# Tuning an antibody Fv against a Microbacteriaceae excisionase

The landmark of this site is a tyrosine on one of the target's helices, right next to a leucine. The target is an excisionase from Microbacteriaceae, possibly a single domain of it, and the binder is an antibody Fv. Every structure and outcome here is a model's prediction, not a measurement.

Target sequence: MTSLHNSQTPTRTWLRYAEAASYLGTSERQLRRLVADKKIGHTKLGLHTLFSPDQLDAYIEARTFTPEQQS

Starting design: VH: QVQLVQSGSELKKPGASVKVSCKASGYTFTISRINWVRQAPGQGLEWMGWIYPSSGRTTYAQGFTGRFVFSLDTSVSTAYLQISSLKAEDTAVYYCARTQYYLDDSGDPYAFLDVWGQGTTVTVSS VL: DIQMTQSPSTLSASVGDRVTITCRASQSISSRLAWYQQKPGKAPKLLIYKASTLASGVPSRFSGSGSGTEFTLTISSLQPDDFATYYCQQTFSNPSTFGQGTKLEIK

Predicted starting complex, target first:
Amino acid sequence: MTSLHNSQTPTRTWLRYAEAASYLGTSERQLRRLVADKKIGHTKLGLHTLFSPDQLDAYIEARTFTPEQQS
Amino acid sequence: QVQLVQSGSELKKPGASVKVSCKASGYTFTISRINWVRQAPGQGLEWMGWIYPSSGRTTYAQGFTGRFVFSLDTSVSTAYLQISSLKAEDTAVYYCARTQYYLDDSGDPYAFLDVWGQGTTVTVSS
Amino acid sequence: DIQMTQSPSTLSASVGDRVTITCRASQSISSRLAWYQQKPGKAPKLLIYKASTLASGVPSRFSGSGSGTEFTLTISSLQPDDFATYYCQQTFSNPSTFGQGTKLEIK
């Protein structure tokens, strides 16, 4: 049930480890482990690791059950 | 302090429209889904759907795909619920609430609604 | 859609009592269940997530248990502040659904 609407320009948000870990309800240590193991999407800018909301939500959705799908 | 503050109560006639606001503060508005939940007088909680503030993408529960529209204004960190062609049965308290997650040791996420707005009473009567 | 059925619908109890409220899902939801407390005229307040994890600031007399299809909320020694309506919510699949509520009244 996705609908299209044009209420505003998409907001670009980048989160560092602390904010991203807080969003996921986990520690920075666990999040750093997920990044190191290549289990979560992220963006490198030099030595900085950043996360978009879409990257964090993709991780969540990939690990969430859907009743209409199995495999 | 994380807060969701909703607009004040509304008294409307059948056929009118109402737009309820939900202003977020104390966190990055664009990273959490905003849910809308209805509670008719003397009744339980009913999930209406959610909106992603980062993209404006919406999901509506069945029964809320017509006259109910979620929208947002990220410049003021505010989500909106608009109800058109109001009917007496739309009389209810409308809550906004944000989705939060807990990630267990295996990396599995568990969702819940950790912060709720105070609710907006919409009364539809002649 | 996953139906959530609470029992009892209304429960009368006295201060100091141990009370248990049950929530049953129409299909397995693993442990993806939350409990909320709502007092008249107020917004619901999160009590428990992941079936058994107590939310921050919630008194330890509250506890939750269960997985799959049957879940319980227990209050070990009822306090005056606990008279409220309690809701379970499955967050396993869309649409998310609430139980119909259990009203806990003073006897």

Numbering is sequential along each chain. Binder residues are marked VH or VL, and unmarked residues belong to the target.

## Trial 1: VH S32G

For VH S32G, predicted binding is higher, so it becomes the running best. Serine and glycine both only graze target Y23 from this CDR-H1 position, and neighboring VH I31 loses its backbone hydrogen bond to that tyrosine. The contacts don't explain the gain.

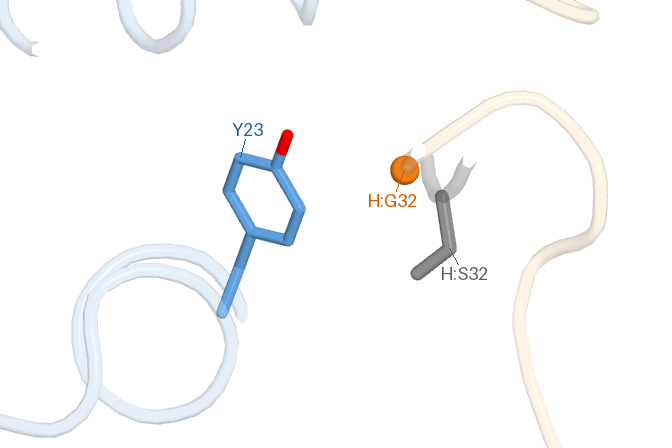
VH S32G beside target Y23, with the old side chain gray, the new residue orange and the target blue. Here and below, any dashes link polar atoms that lie close in one sampled model; some don't hold up in repeat predictions, and the text doesn't count them.

## Trial 2: VH Y52F

Variant VH Y52F shows essentially no change in predicted affinity and is not kept. The CDR-H2 ring still rests against target D57, but removing its hydroxyl removes a hydrogen bond to E61. VH R33 gains a salt bridge to that glutamate, which may compensate.

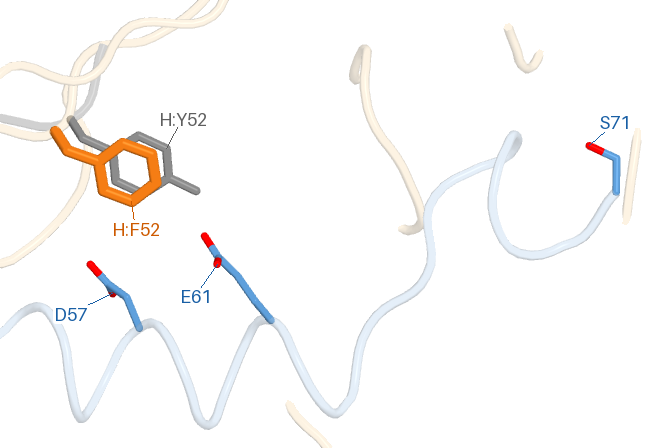
VH Y52F with target D57, E61 and S71.

## Trial 3: VL N94R

The VL N94R swap seems to do nothing for modeled binding, so the running best stands. This CDR-L3 asparagine has no stable contact, and the longer arginine merely brushes target T66 without finding an acidic partner.

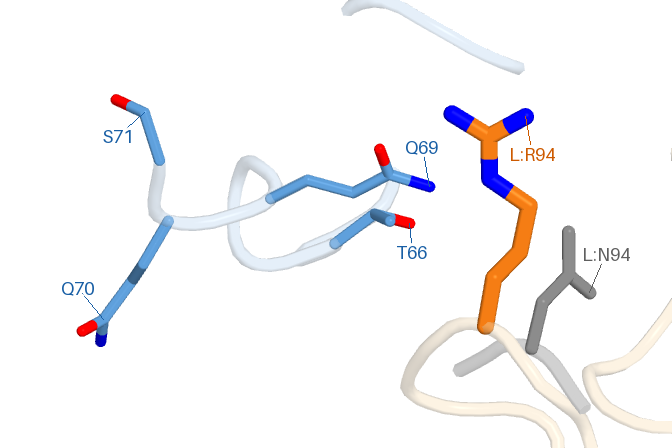
VL N94R with target T66, Q69, Q70 and S71.

## Trial 4: VH G32N, VH F112S, VL N94R

If VH G32N, VH F112S and VL N94R are introduced together, binding is expected to improve, and all three carry forward. In a shifted pose, VH N32 packs against target Y23 and VL R94 now forms a salt bridge with E61. VH position 112, in CDR-H3, makes no lasting contact either way.

VH I31 regains its bond to Y23, VH Q100 bonds to the S22 backbone, and VH R33 gains a bridge to E61 as VH Y52 and VH R57 let go of it. Fuller coverage of Y23 is a plausible benefit, but no single swap can take the credit.

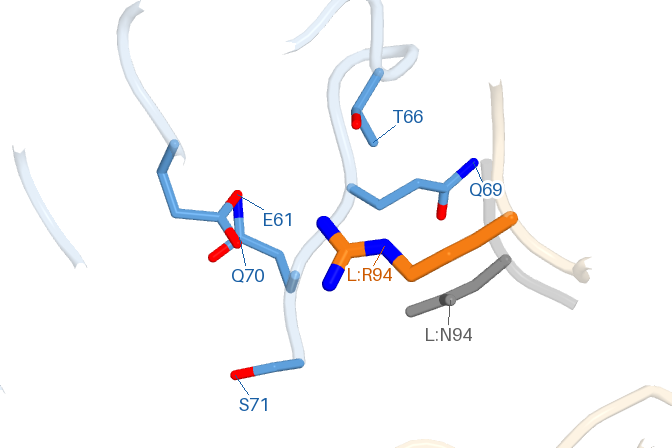
VL N94R with target E61, T66 and Q69 to S71.

## Trial 5: VH L103V, VL F92L

Modeled here are VH L103V and VL F92L, which appear to impair binding and are dropped. In CDR-H3, the shorter valine holds on to target L24 and Y59 but loses the backbone bond to G25, and a backbone hydrogen bond replaces its packing on T26. In CDR-L3, leucine lies against T64, whereas phenylalanine lay against F65. Either smaller side chain could be filling its space less well.

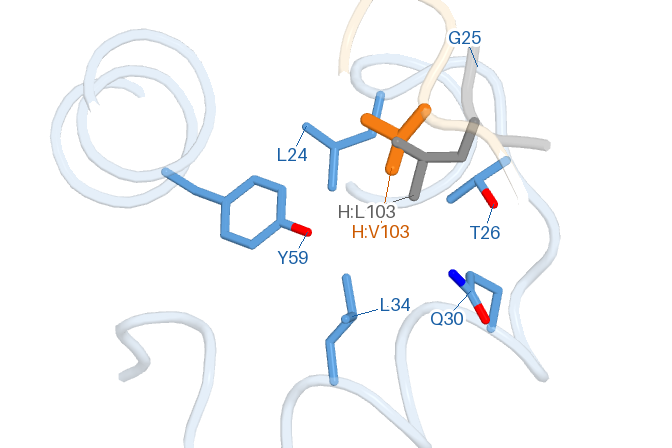
VH L103V among target L24, G25, T26 and Y59.

## Trial 6: VL F92Y, VL R94N

Computed against the running best, VL F92Y with VL R94N comes out flat for binding, and neither is kept. Tyrosine preserves the aromatic contact with target F65, while asparagine gives up the E61 salt bridge and only skims E68. Either that bridge matters little here or the tyrosine offsets its loss.

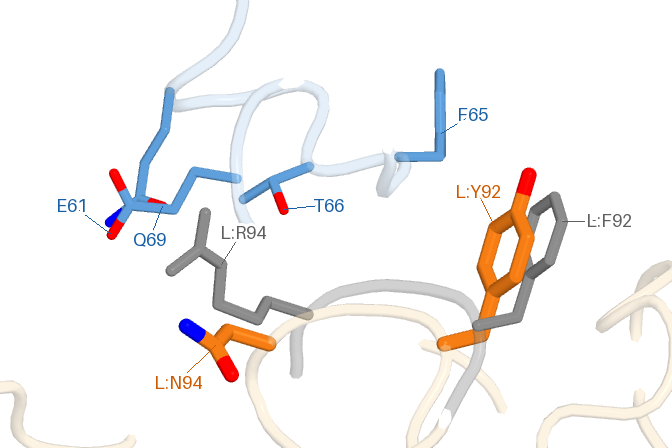
VL R94N and VL F92Y with target E61, F65, T66 and Q69.

## Trial 7: VH Q100R

For VH Q100R, predicted binding is lower, so glutamine stays. Its amide, in CDR-H3, hydrogen-bonds to the backbone of target S22 and Y23, whereas arginine settles on no partner. The pose moves, taking VH N32 and VH Y101 off Y23 and VL F92 off F65. New bonds from VH Y52 to E61 and from VL R32 to the R63 backbone apparently fail to cover those losses.

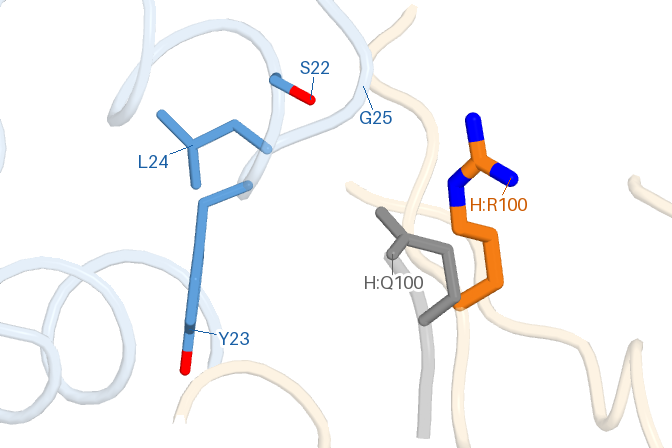
VH Q100R alongside target S22, Y23, L24 and G25.

## Trial 8: VH N32F, VH G107Y

The variant with VH N32F and VH G107Y shows a large loss in predicted affinity and is discarded. VH F32 still packs against target Y23. In CDR-H3, VH Y107 keeps glycine's backbone bond to Y59, adds one to R63 and presses on Q30 and L34.

However, the pose changes, and although VH R57 gains a bridge to D54, VH D104 loses its backbone bond to Q30. The loop may need glycine's small size or flexibility more than it needs extra packing, though that swap is not isolated.

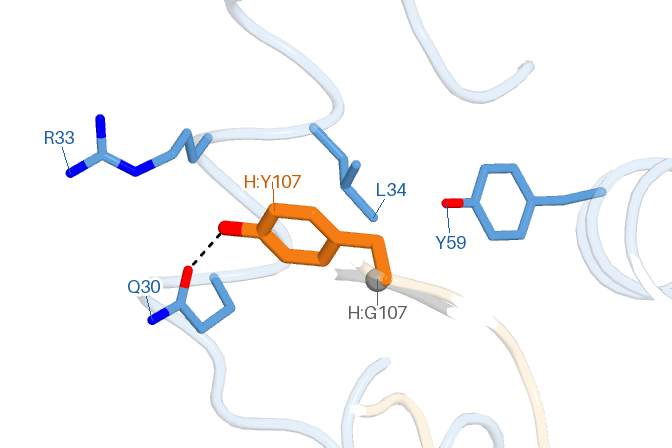
VH G107Y with target Q30, R33, L34 and Y59.

## Trial 9: VH Y102H

The VH Y102H swap seems to make little difference to computed binding and is left out. The CDR-H3 tyrosine lightly touches target L24 and G25. With histidine the pose adjusts, adding a backbone-to-backbone bond with L24 and a bond from VL R32 to the R63 backbone. Neither involves the ring, which suggests that this side chain contributes little.

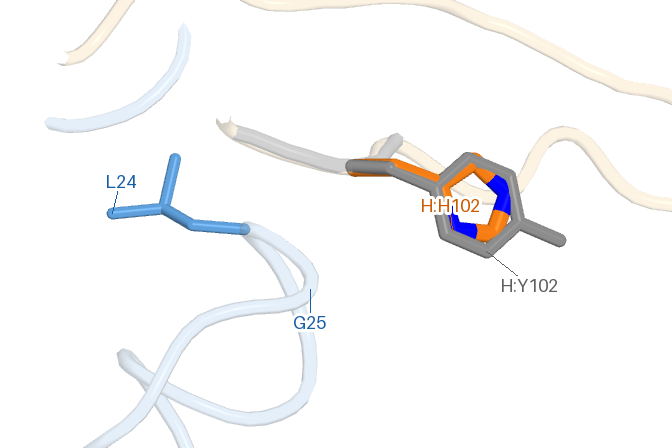
VH Y102H next to target L24 and G25.

## Trial 10: VH S54V, VH T59N, VH D108R

If VH S54V, VH T59N and VH D108R go in, binding is expected to weaken, so none is retained. In the altered pose, the CDR-H2 valine still meets target P53 but lacks serine's hydroxyl for bonding to D54. VH position 59 has no stable contact before or after. VH position 108 stays at the edge of R63, now placing a positive charge near another. The lost bond or that repulsion could be responsible.

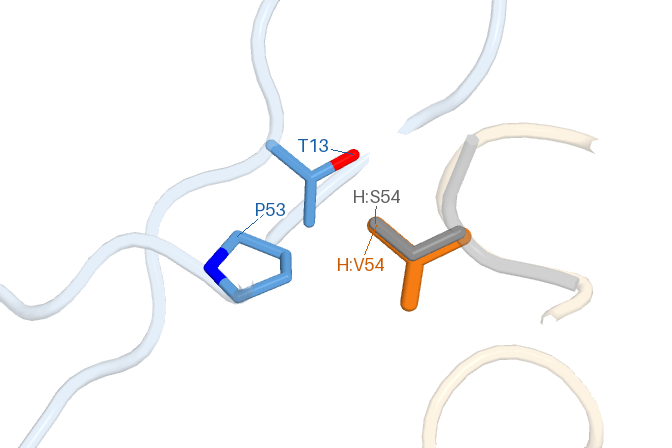
VH S54V with target T13 and P53, the old binder overlaid on the new pose.

## Trial 11: VH G107Y, VL F92L, VL S93V

This model combines VH G107Y, VL F92L and VL S93V, which appear to impair binding severely and are rejected. VH Y107 again leans on target Q30 and L34, the pose moves, and VH D104 again loses Q30. In CDR-L3, packing on F65 fades to a graze and the P67 contact disappears. Both designs containing VH Y107 fare much worse, making it a suspect, although VL L92 has also appeared in a weaker prediction.

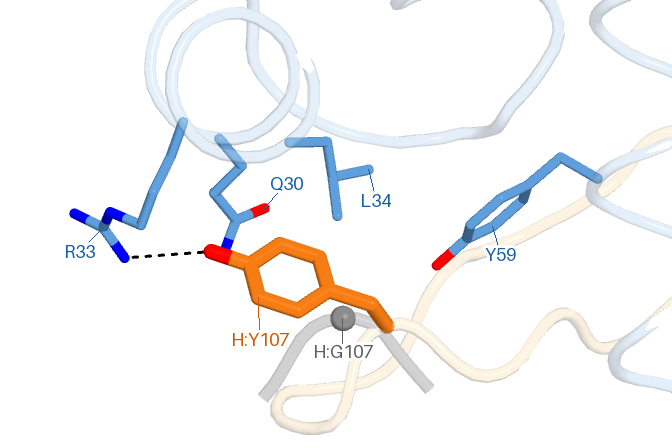
VH G107Y near target Q30, R33, L34 and Y59.

## Trial 12: VH R33Y, VH R57L

Computed against the running best, VH R33Y with VH R57L is negative for binding, so both arginines remain. VH R33, in CDR-H1, forms salt bridges with target D57 and E61. Tyrosine packs against and hydrogen-bonds to D57 alone, with no charge to offer. VH L57 loses arginine's contacts with S71, and the pose shifts. The likely lesson is that this acidic helix face prefers positive partners.

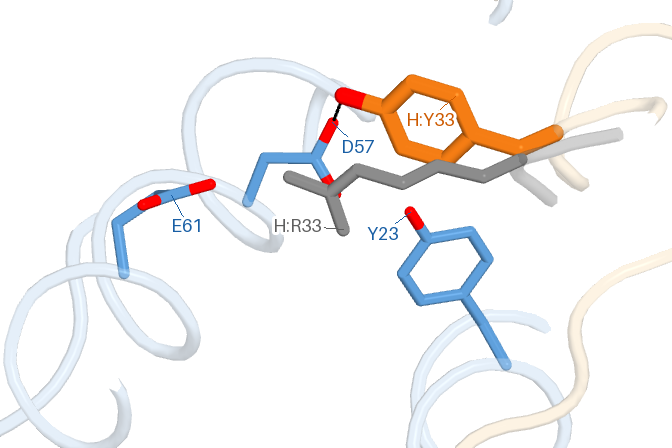
VH R33Y with target Y23, D57 and E61.

## Trial 13: VH I31D, VH S54F, VH Y102K

For VH I31D, VH S54F and VH Y102K together, predicted binding is far lower, and the set is dropped. No reliable pose emerges, so the new contacts are unknown. Aspartate would put a charge where isoleucine nestles among target L15, Y23 and P53, and phenylalanine might crowd serine's spot by P53 and D54. Lysine replaces a ring that made only slight contact.

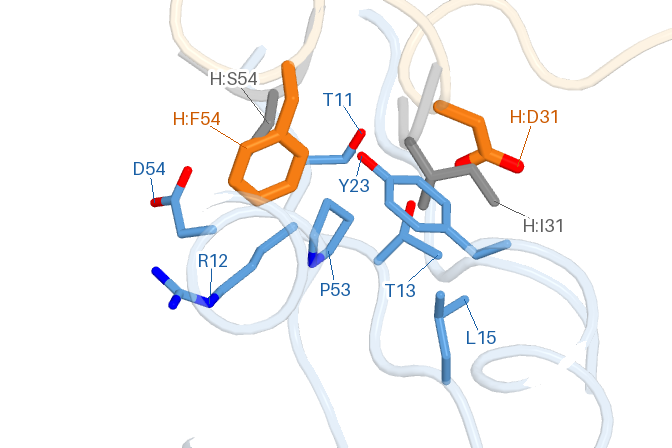
VH S54F and VH I31D with target L15, Y23, P53 and D54.

## Trial 14: VH I31T

Variant VH I31T shows a loss in predicted affinity, so isoleucine stays. Threonine still touches target L15 and Y23 but loses P53 and the backbone bond to Y23. As the pose moves, VH N32 and VH Y101 also leave Y23, though VH Y52 gains a bond to E61. This lone swap suggests that the patch needs isoleucine's larger nonpolar surface.

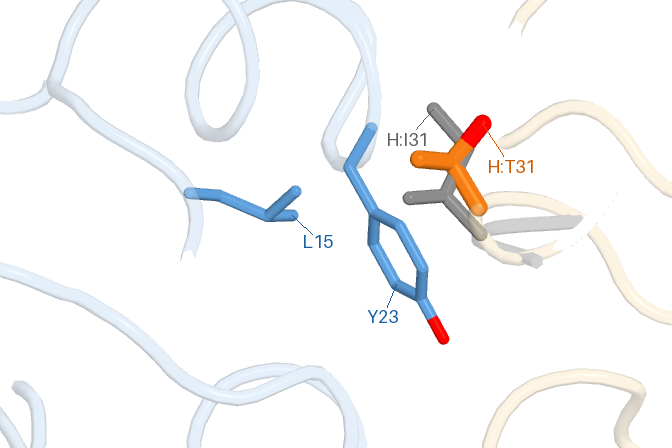
VH I31T with target L15 and Y23, the old binder overlaid on the new pose.

## Trial 15: VH Y52F, VL P95T

Pairing VH Y52F with VL P95T seems to help modeled binding, and this becomes the running best. VH F52 gives up a hydrogen bond to the target's P53 backbone and spreads its packing from D57 onto P53 and D54. VL T95 just reaches P67, where proline had no steady contact.

The new pose also lets VH R57 bridge to D57 and E61, and VH T28 bond to E19. VH Y52F alone was neutral in trial 2, so the gain may depend on removing the CDR-L3 proline or on the swaps adopted in between.

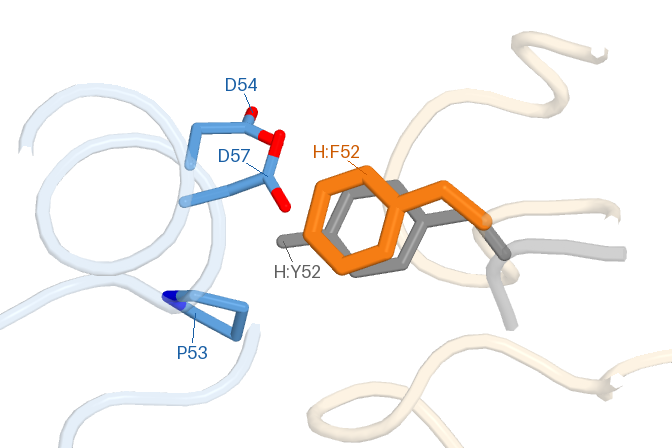
VH Y52F with target P53, D54 and D57.

## Trial 16: VL S93D, VL R94L

If VL S93D and VL R94L are introduced, binding is expected to weaken, and the running best stands. VL position 93 makes only glancing contacts either way. Leucine sits against target E61 and T64 but loses arginine's salt bridge to E61 and backbone bond to F65. Also gone are the VL F92 backbone bond to F65, the VL R32 bond to R63 and the VH F52 contact with D54. This wider loosening may explain why the result differs from trial 6.

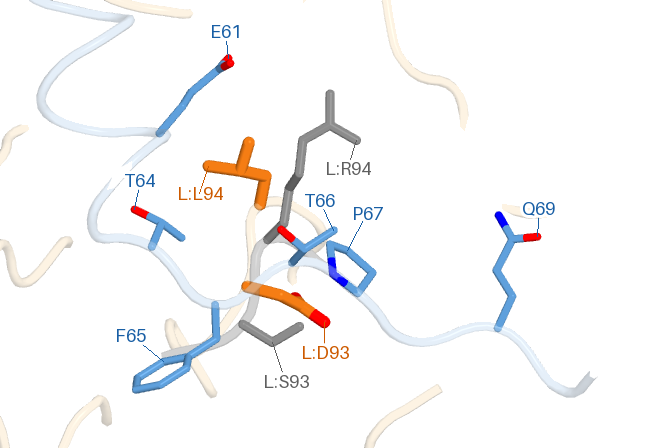
VL R94L and VL S93D with target E61, T64, F65 and P67.

## What this target wants

The best design comes from trial 15 and carries VH S32N, VH Y52F, VH F112S, VL N94R and VL P95T. It is predicted to bind far better than the start, with a confidently modeled interface.

Final design: VH: QVQLVQSGSELKKPGASVKVSCKASGYTFTINRINWVRQAPGQGLEWMGWIFPSSGRTTYAQGFTGRFVFSLDTSVSTAYLQISSLKAEDTAVYYCARTQYYLDDSGDPYASLDVWGQGTTVTVSS VL: DIQMTQSPSTLSASVGDRVTITCRASQSISSRLAWYQQKPGKAPKLLIYKASTLASGVPSRFSGSGSGTEFTLTISSLQPDDFATYYCQQTFSRTSTFGQGTKLEIK

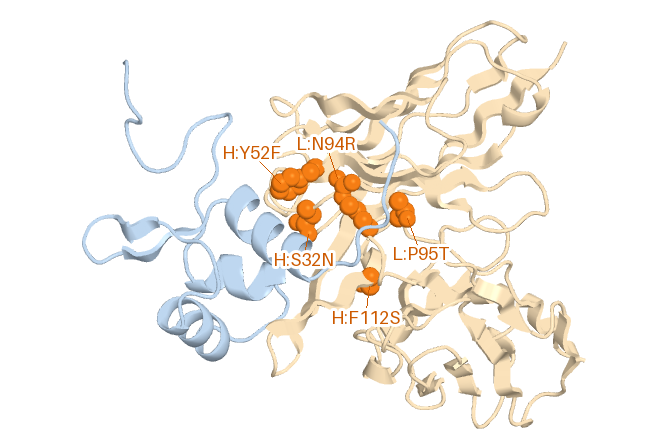
The whole final complex, with the target pale blue, the binder pale orange and side chains that differ from the start as orange spheres.

Around target Y23, the predictions favor a hydrophobic isoleucine at VH 31, packing from VH N32 and VH Y101, and a glutamine at VH 100 to bond with the target's backbone. CDR-H3 does best with leucine at VH 103, against L24, T26 and Y59, and glycine at VH 107.

For acidic D57 and E61, they favor arginines at VH 33, VH 57 and VL 94. Nearby P53 and D54 suit an aromatic ring at VH 52 and a small hydroxyl at VH 54, while F65 suits an aromatic at VL 92.

The predictions argue against polar residues at VH 31 and arginine at VH 100. With less certainty, because those swaps came in groups, they also argue against bulk at VH 107, smaller side chains at VH 103 or VL 92, and stripping positive charge from opposite the acidic helix.